# Fitting a helical minibinder to YtxJ

How can a small helical protein grip a surface that mixes greasy side chains, polar groups and charge? Each contact must repay the cost of displacing water without crowding its neighbours. Here the surface belongs to the bacillithiol system redox-active protein YtxJ from Acidobacteriota, and the binder has 75 residues. All structures and binding outcomes are computed rather than measured.

Target sequence: MKAQFKEFYEVEKLEELFKASHNKPVVFFKHSMTCPISKNVLREIAEVDSEIWLMVVQDARKVSNAFAEKTGIKHESPQTVVIKDGKPIYNASHYDATASDVESVISEFEAVK

Starting binder: SAEEKFANYLQDLEDIRVAYRILRKMLRDDPGMADFTRANIADAERQHRITLMEAIAHARANGLEGLFHLIPYSP

Modelled complex:
Amino acid sequence: MKAQFKEFYEVEKLEELFKASHNKPVVFFKHSMTCPISKNVLREIAEVDSEIWLMVVQDARKVSNAFAEKTGIKHESPQTVVIKDGKPIYNASHYDATASDVESVISEFEAVK
Amino acid sequence: SAEEKFANYLQDLEDIRVAYRILRKMLRDDPGMADFTRANIADAERQHRITLMEAIAHARANGLEGLFHLIPYSP
């Protein structure tokens, strides 16, 4: 496991992370405790060598819903989204997300300043 | 609020239903993974039943029976 998962629960933190995305890509993962696919994809995403901001839907409903509203991305679980300059540059739900794709997106956009 | 918590149950049920459809498709498309996929299907069925029972109990406890028509009773 290479990922540094960081749970968060507050909309204020979400706003802070979107602002931070202007400096480098920010990786979000939406996890559901009641969705059997979510655990399998979490294991895949755990191989990404990055800080990953984790929204556990059942524990962080308010910020999970704010994320969907702020981005215009329909809520799904599991869901992997990478934000750069306050905008989604990668969005994949369920098994569409791979560690390889996420790492490629991070590398490509970190080079752009 | 009791209404917000009910909506949360509906979201969880819908998330499980989407996972269920994906797993059913995988069972048809990838027979080499059938045992793994069947185990995940059984888990989805169990989670749906648990979440359904909780949603119904919550609605009854809070006078929200008028919202029962919104509940997806099967995955």

Each design adds one binder mutation to the best design so far and is compared with it.

## Across the contact face

What is the verdict on Ile16 to Thr? Unfavourable, with weaker predicted binding. In helix 1, Ile16 rests against the target's Thr34, whereas threonine hydrogen-bonds to that residue's backbone. The bond apparently does not repay the lost nonpolar contact.

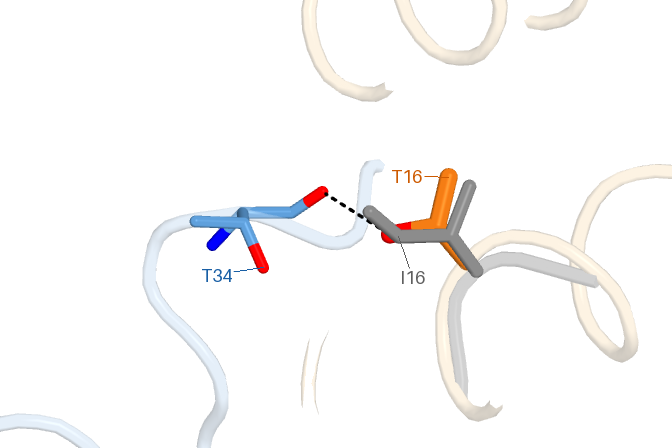
Ile16 to Thr beside the target's Thr34, with the old side chain gray, the new one orange and target residues blue. The close-ups each come from a single predicted structure, whose polar contacts are dashed; the text follows the consensus of the predictions, so the two can differ.

Is Leu23 to Ile favourable or unfavourable? Strongly unfavourable, the model predicts. Leu23, further along helix 1, touches the target's Ile37. Isoleucine also reaches the target's Pro36, but the binder's Ile22 loses Ile37. Branching nearer the backbone may disturb the shared fit.

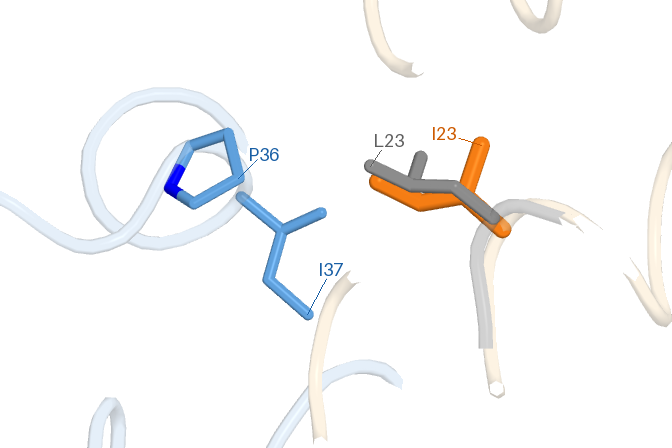
Leu23 to Ile with the target's Pro36 and Ile37.

How does Ala19 to Ile change affinity? It is predicted to fall sharply. Alanine in helix 1 nestles against the target's Pro36 and Ile37, while isoleucine leaves the complex without a reliable placement. A nonpolar side chain branched so near the helix may not fit here.

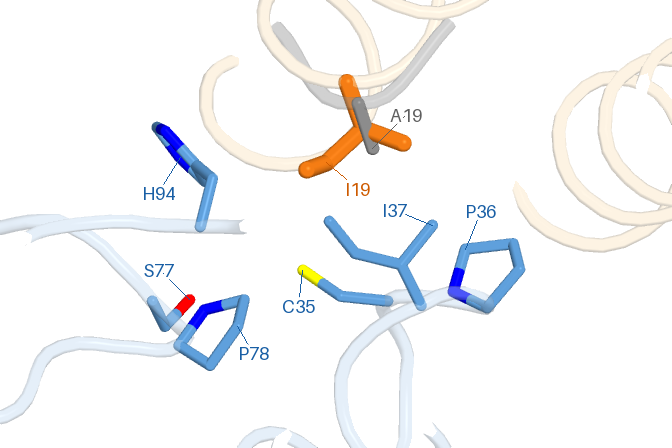
Ala19 to Ile among the target's Cys35, Pro36, Ile37 and Ser77.

What is the verdict on Asp12 to Tyr? Much weaker predicted binding. From helix 1, Asp12 hydrogen-bonds to the target's Gln58 and forms a salt bridge with its Arg61. Tyrosine gives no trustworthy docked structure, plausibly because a bulky neutral ring replaces a compact charge.

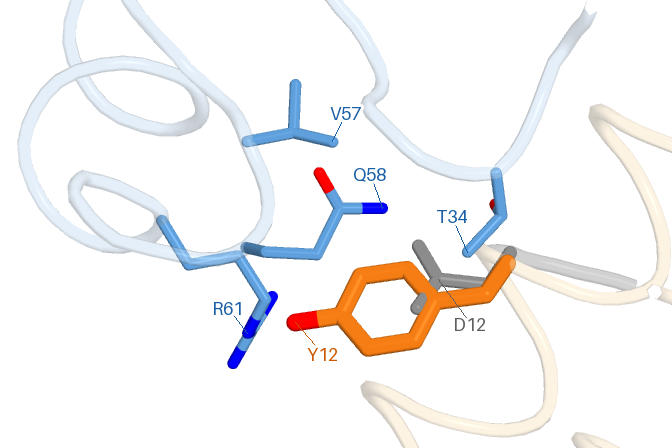
Asp12 to Tyr near the target's Gln58 and Arg61.

Is Asp43 to Glu favourable or unfavourable? Favourable in the prediction, so it is carried forward. Both acids lie against the target's Pro36 from helix 2. Meanwhile, the binder's Ala19 loses the target's Pro36, and Ile22 loses its Tyr95. These contacts do not explain the gain, though glutamate generally suits helices better.

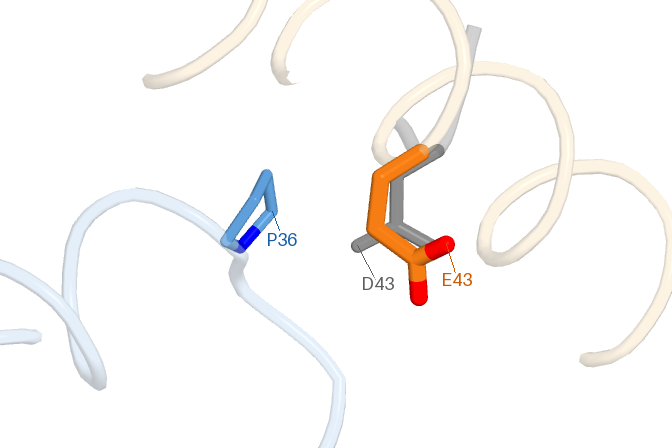
Asp43 to Glu beside the target's Pro36.

How does Ile22 to Thr change affinity? A steep drop is predicted. In the best design so far, Ile22 of helix 1 spans the target's Ile37 and His94. Threonine keeps only Ile37, which suggests it is too small or polar to cover both.

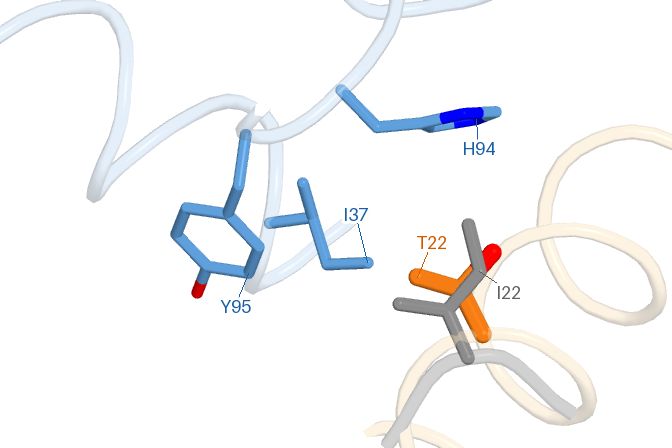
Ile22 to Thr with the target's Ile37, His94 and Tyr95.

## The target's Arg61 patch

What is the verdict on Asn8 to Asp? Stronger predicted binding, and it joins Glu43 in the best design so far. Asn8, early in helix 1, lies against the target's Arg61. Aspartate keeps that contact and adds a salt bridge. Their shapes nearly match, so charge is the likely cause.

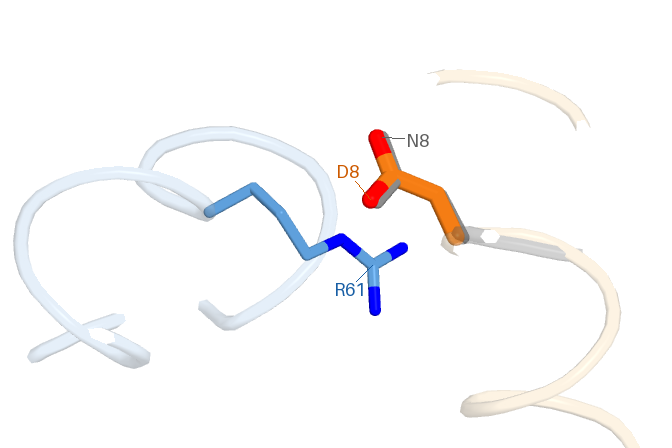
Asn8 to Asp beside the target's Arg61.

Is Gln11 to Glu favourable or unfavourable? Neither: it looks neutral in the model and is not kept. Gln11 in helix 1 hydrogen-bonds to the target's Arg61 and Asn65 and touches its His75. Glutamate retains His75 and forms a salt bridge with Arg61 but loses Asn65, apparently an even trade.

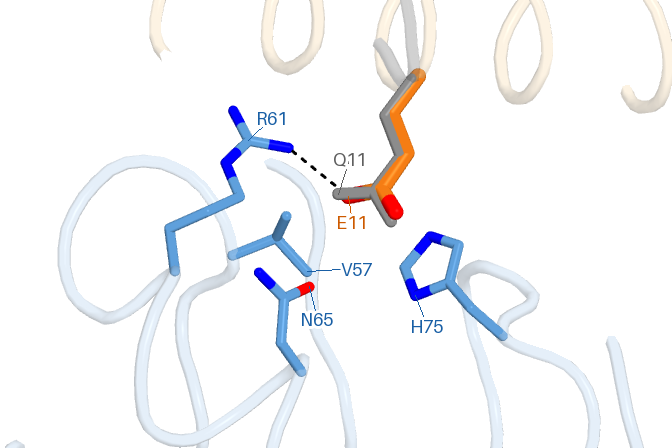
Gln11 to Glu near the target's Arg61, Asn65 and His75.

How does Asp8 to Gln change affinity? The prediction is far lower. Glutamine still touches the target's Arg61, but the salt bridge goes, as does the bond from the binder's Gln11 to the target's Asn65. Charge again seems important, and extra length may unsettle the neighbouring residue.

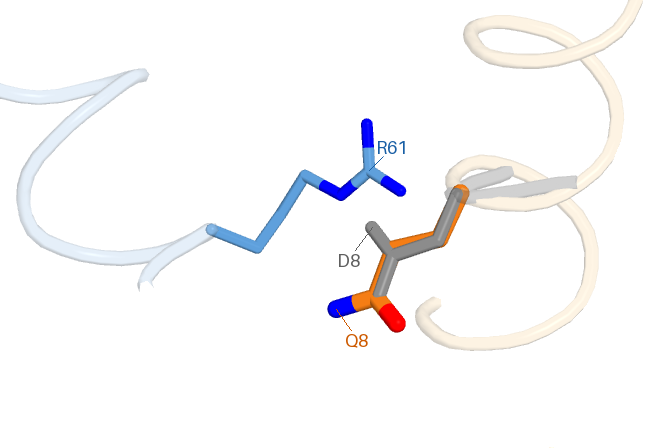
Asp8 to Gln beside the target's Arg61.

## The target's Ile37 and Thr34

What is the verdict on Ala19 to Glu? No real predicted change, so alanine stays. Glutamate keeps alanine's contact with the target's Ile37, reaches its Cys35 and hydrogen-bonds to the backbone of Ile37 and Ser38. Evidently a larger residue can fit, but stripping water from the charge may cancel the benefit.

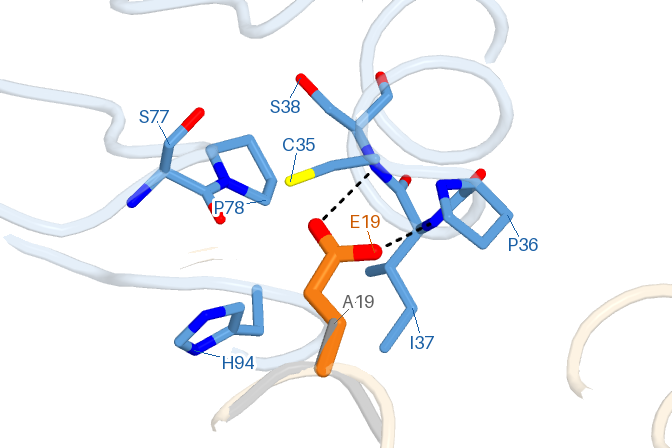
Ala19 to Glu among the target's Cys35, Ile37 and Ser38.

Is Ile22 to Glu favourable or unfavourable? Strongly unfavourable for predicted binding. Glutamate keeps the target's His94 but loses its Ile37, the reverse of threonine. Together, the two designs suggest that this position needs a nonpolar side chain spanning both.

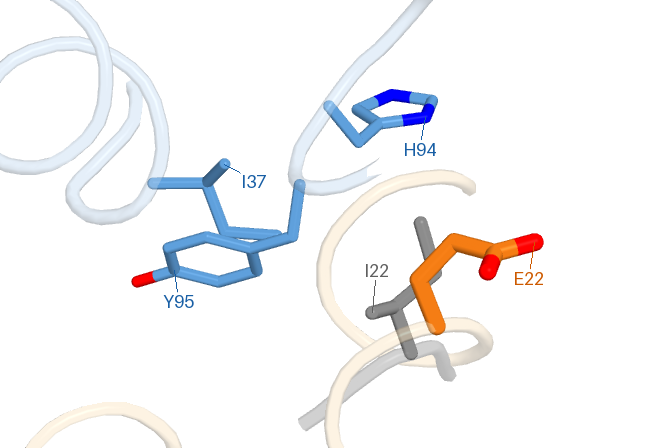
Ile22 to Glu with the target's Ile37, His94 and Tyr95.

How does Thr51 to Gln change affinity? The model leaves it about the same, and threonine stays. Thr51 in helix 2 only grazes the target's Thr34. Glutamine makes fuller contact, but the binder's Asp12 packs less against the target's Gln58, perhaps offsetting it.

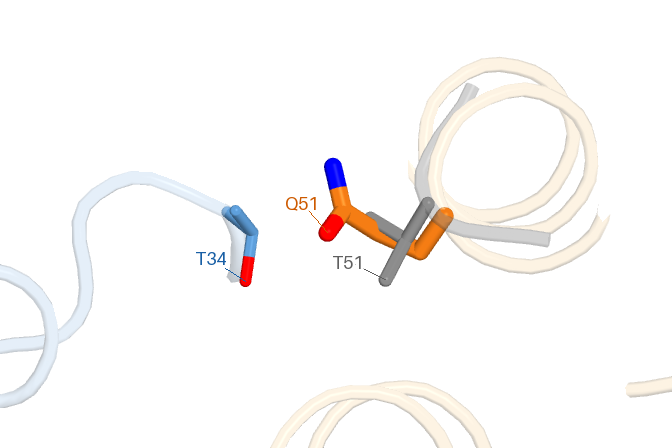
Thr51 to Gln beside the target's Thr34.

## Polar positions along the helices

What is the verdict on Gln11 to His? Much weaker predicted binding. Histidine merely brushes the target's Arg61, giving up glutamine's hydrogen bonds to Arg61 and Asn65 and its contact with His75. The ring probably cannot follow the flexible path available to glutamine or glutamate.

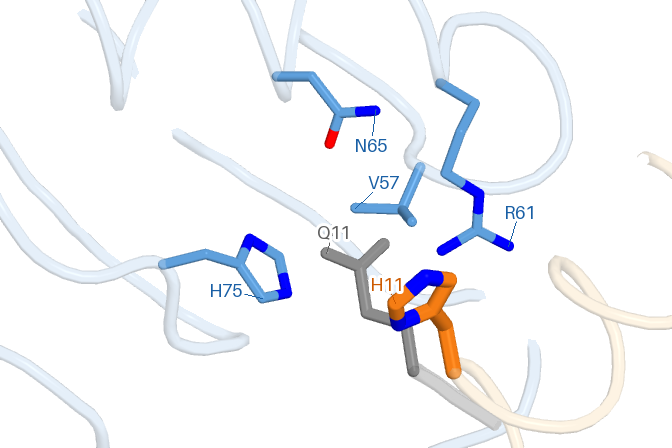
Gln11 to His near the target's Arg61, Asn65 and His75.

Is Asp8 to Tyr favourable or unfavourable? The model finds it strongly unfavourable. Tyrosine lies against the target's Arg61 without aspartate's salt bridge. Aromatic rings can pair well with arginine, but here contact alone seems a poor substitute for charge.

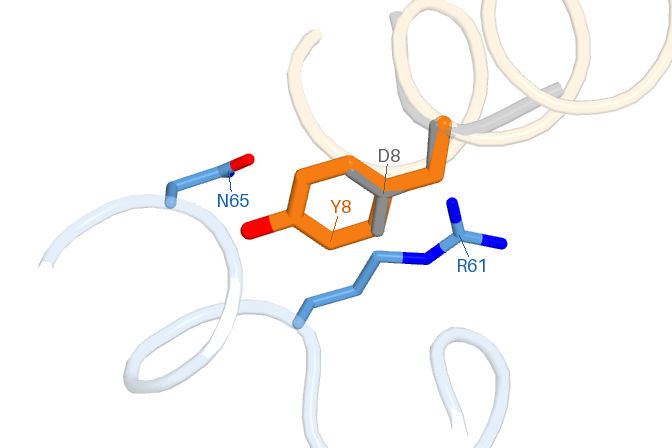
Asp8 to Tyr near the target's Arg61 and Asn65.

How does Ala19 to Asn change affinity? It is predicted to rise, and the mutation joins Asp8 and Glu43. Asparagine keeps alanine's contact with the target's Ile37, adds its Cys35 and hydrogen-bonds to the backbone of Ile37 and Ser77. A neutral amide may satisfy these backbone groups without glutamate's charge or isoleucine's awkward branch.

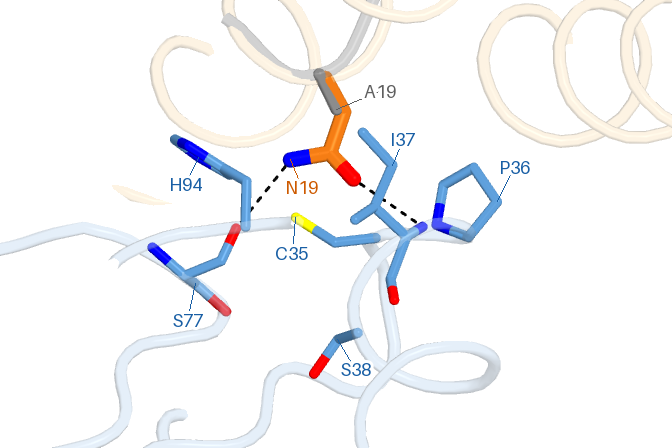
Ala19 to Asn among the target's Cys35, Ile37 and Ser77.

What is the verdict on Asp12 to Glu? Weaker predicted binding, so aspartate stays. Glutamate keeps the bonds to the target's Gln58 and Arg61 and adds a hydrogen bond to its Thr34. However, the binder's Asp8 loses its salt bridge with Arg61, and the binder's Asn40 loses a hydrogen bond to the target's Asn40. The longer acid seems to gain at other residues' expense.

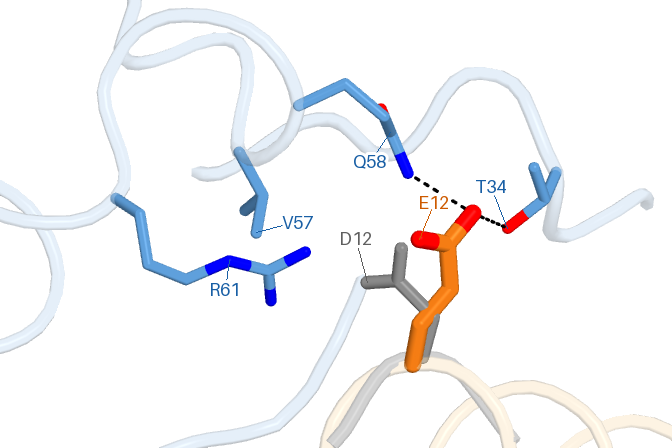
Asp12 to Glu with the target's Thr34, Gln58 and Arg61.

Is Glu45 to Lys favourable or unfavourable? Neither, by prediction, and it is not kept. Neither side chain makes lasting contact with the target from this helix 2 position, which probably explains why reversing the charge matters so little.

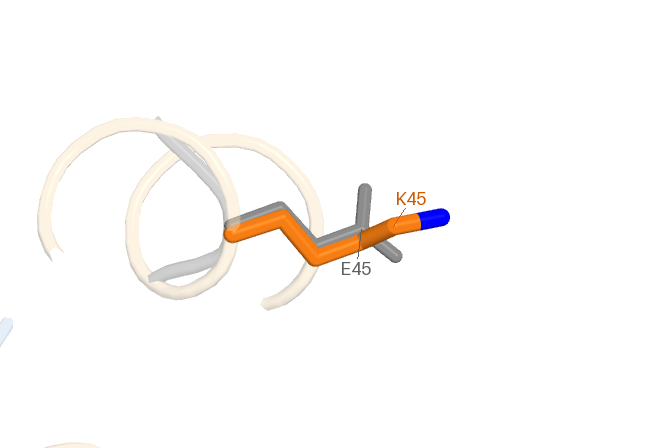
Glu45 to Lys, with no target residue close enough to draw.

## What the target asks of a binder

The best design overall carries Asn8 to Asp, Ala19 to Asn and Asp43 to Glu. It is predicted to bind far better than the starting design, with a confidently modelled interface.

Final binder: SAEEKFADYLQDLEDIRVNYRILRKMLRDDPGMADFTRANIAEAERQHRITLMEAIAHARANGLEGLFHLIPYSP

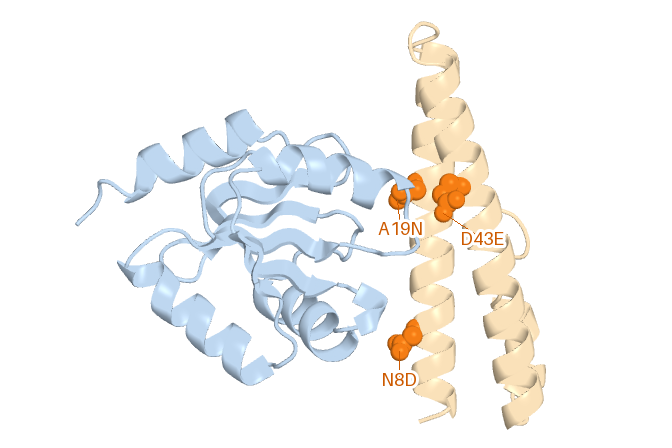
The final complex, with the target pale blue, the binder pale orange and side chains that differ from the start as orange spheres.

The predictions favour helix 1 as the main contact. Around the target's Arg61, they prefer short acids at binder positions 8 and 12, with flexible glutamine or glutamate at 11. At 19 they favour a compact neutral amide that bonds to the target's backbone. Nonpolar contact suits the binder's Ile16 against the target's Thr34, and its Ile22 and Leu23 around the target's Ile37. In helix 2, glutamate is preferred to aspartate at 43, beside the target's Pro36, while 45 and 51 tolerate the mutations tried.

The predictions argue against tyrosine at 8 or 12, glutamine at 8, histidine at 11, polar replacements at 16 or 22, and isoleucine at 19 or 23. They also caution against adding a contact that costs a neighbouring residue its own.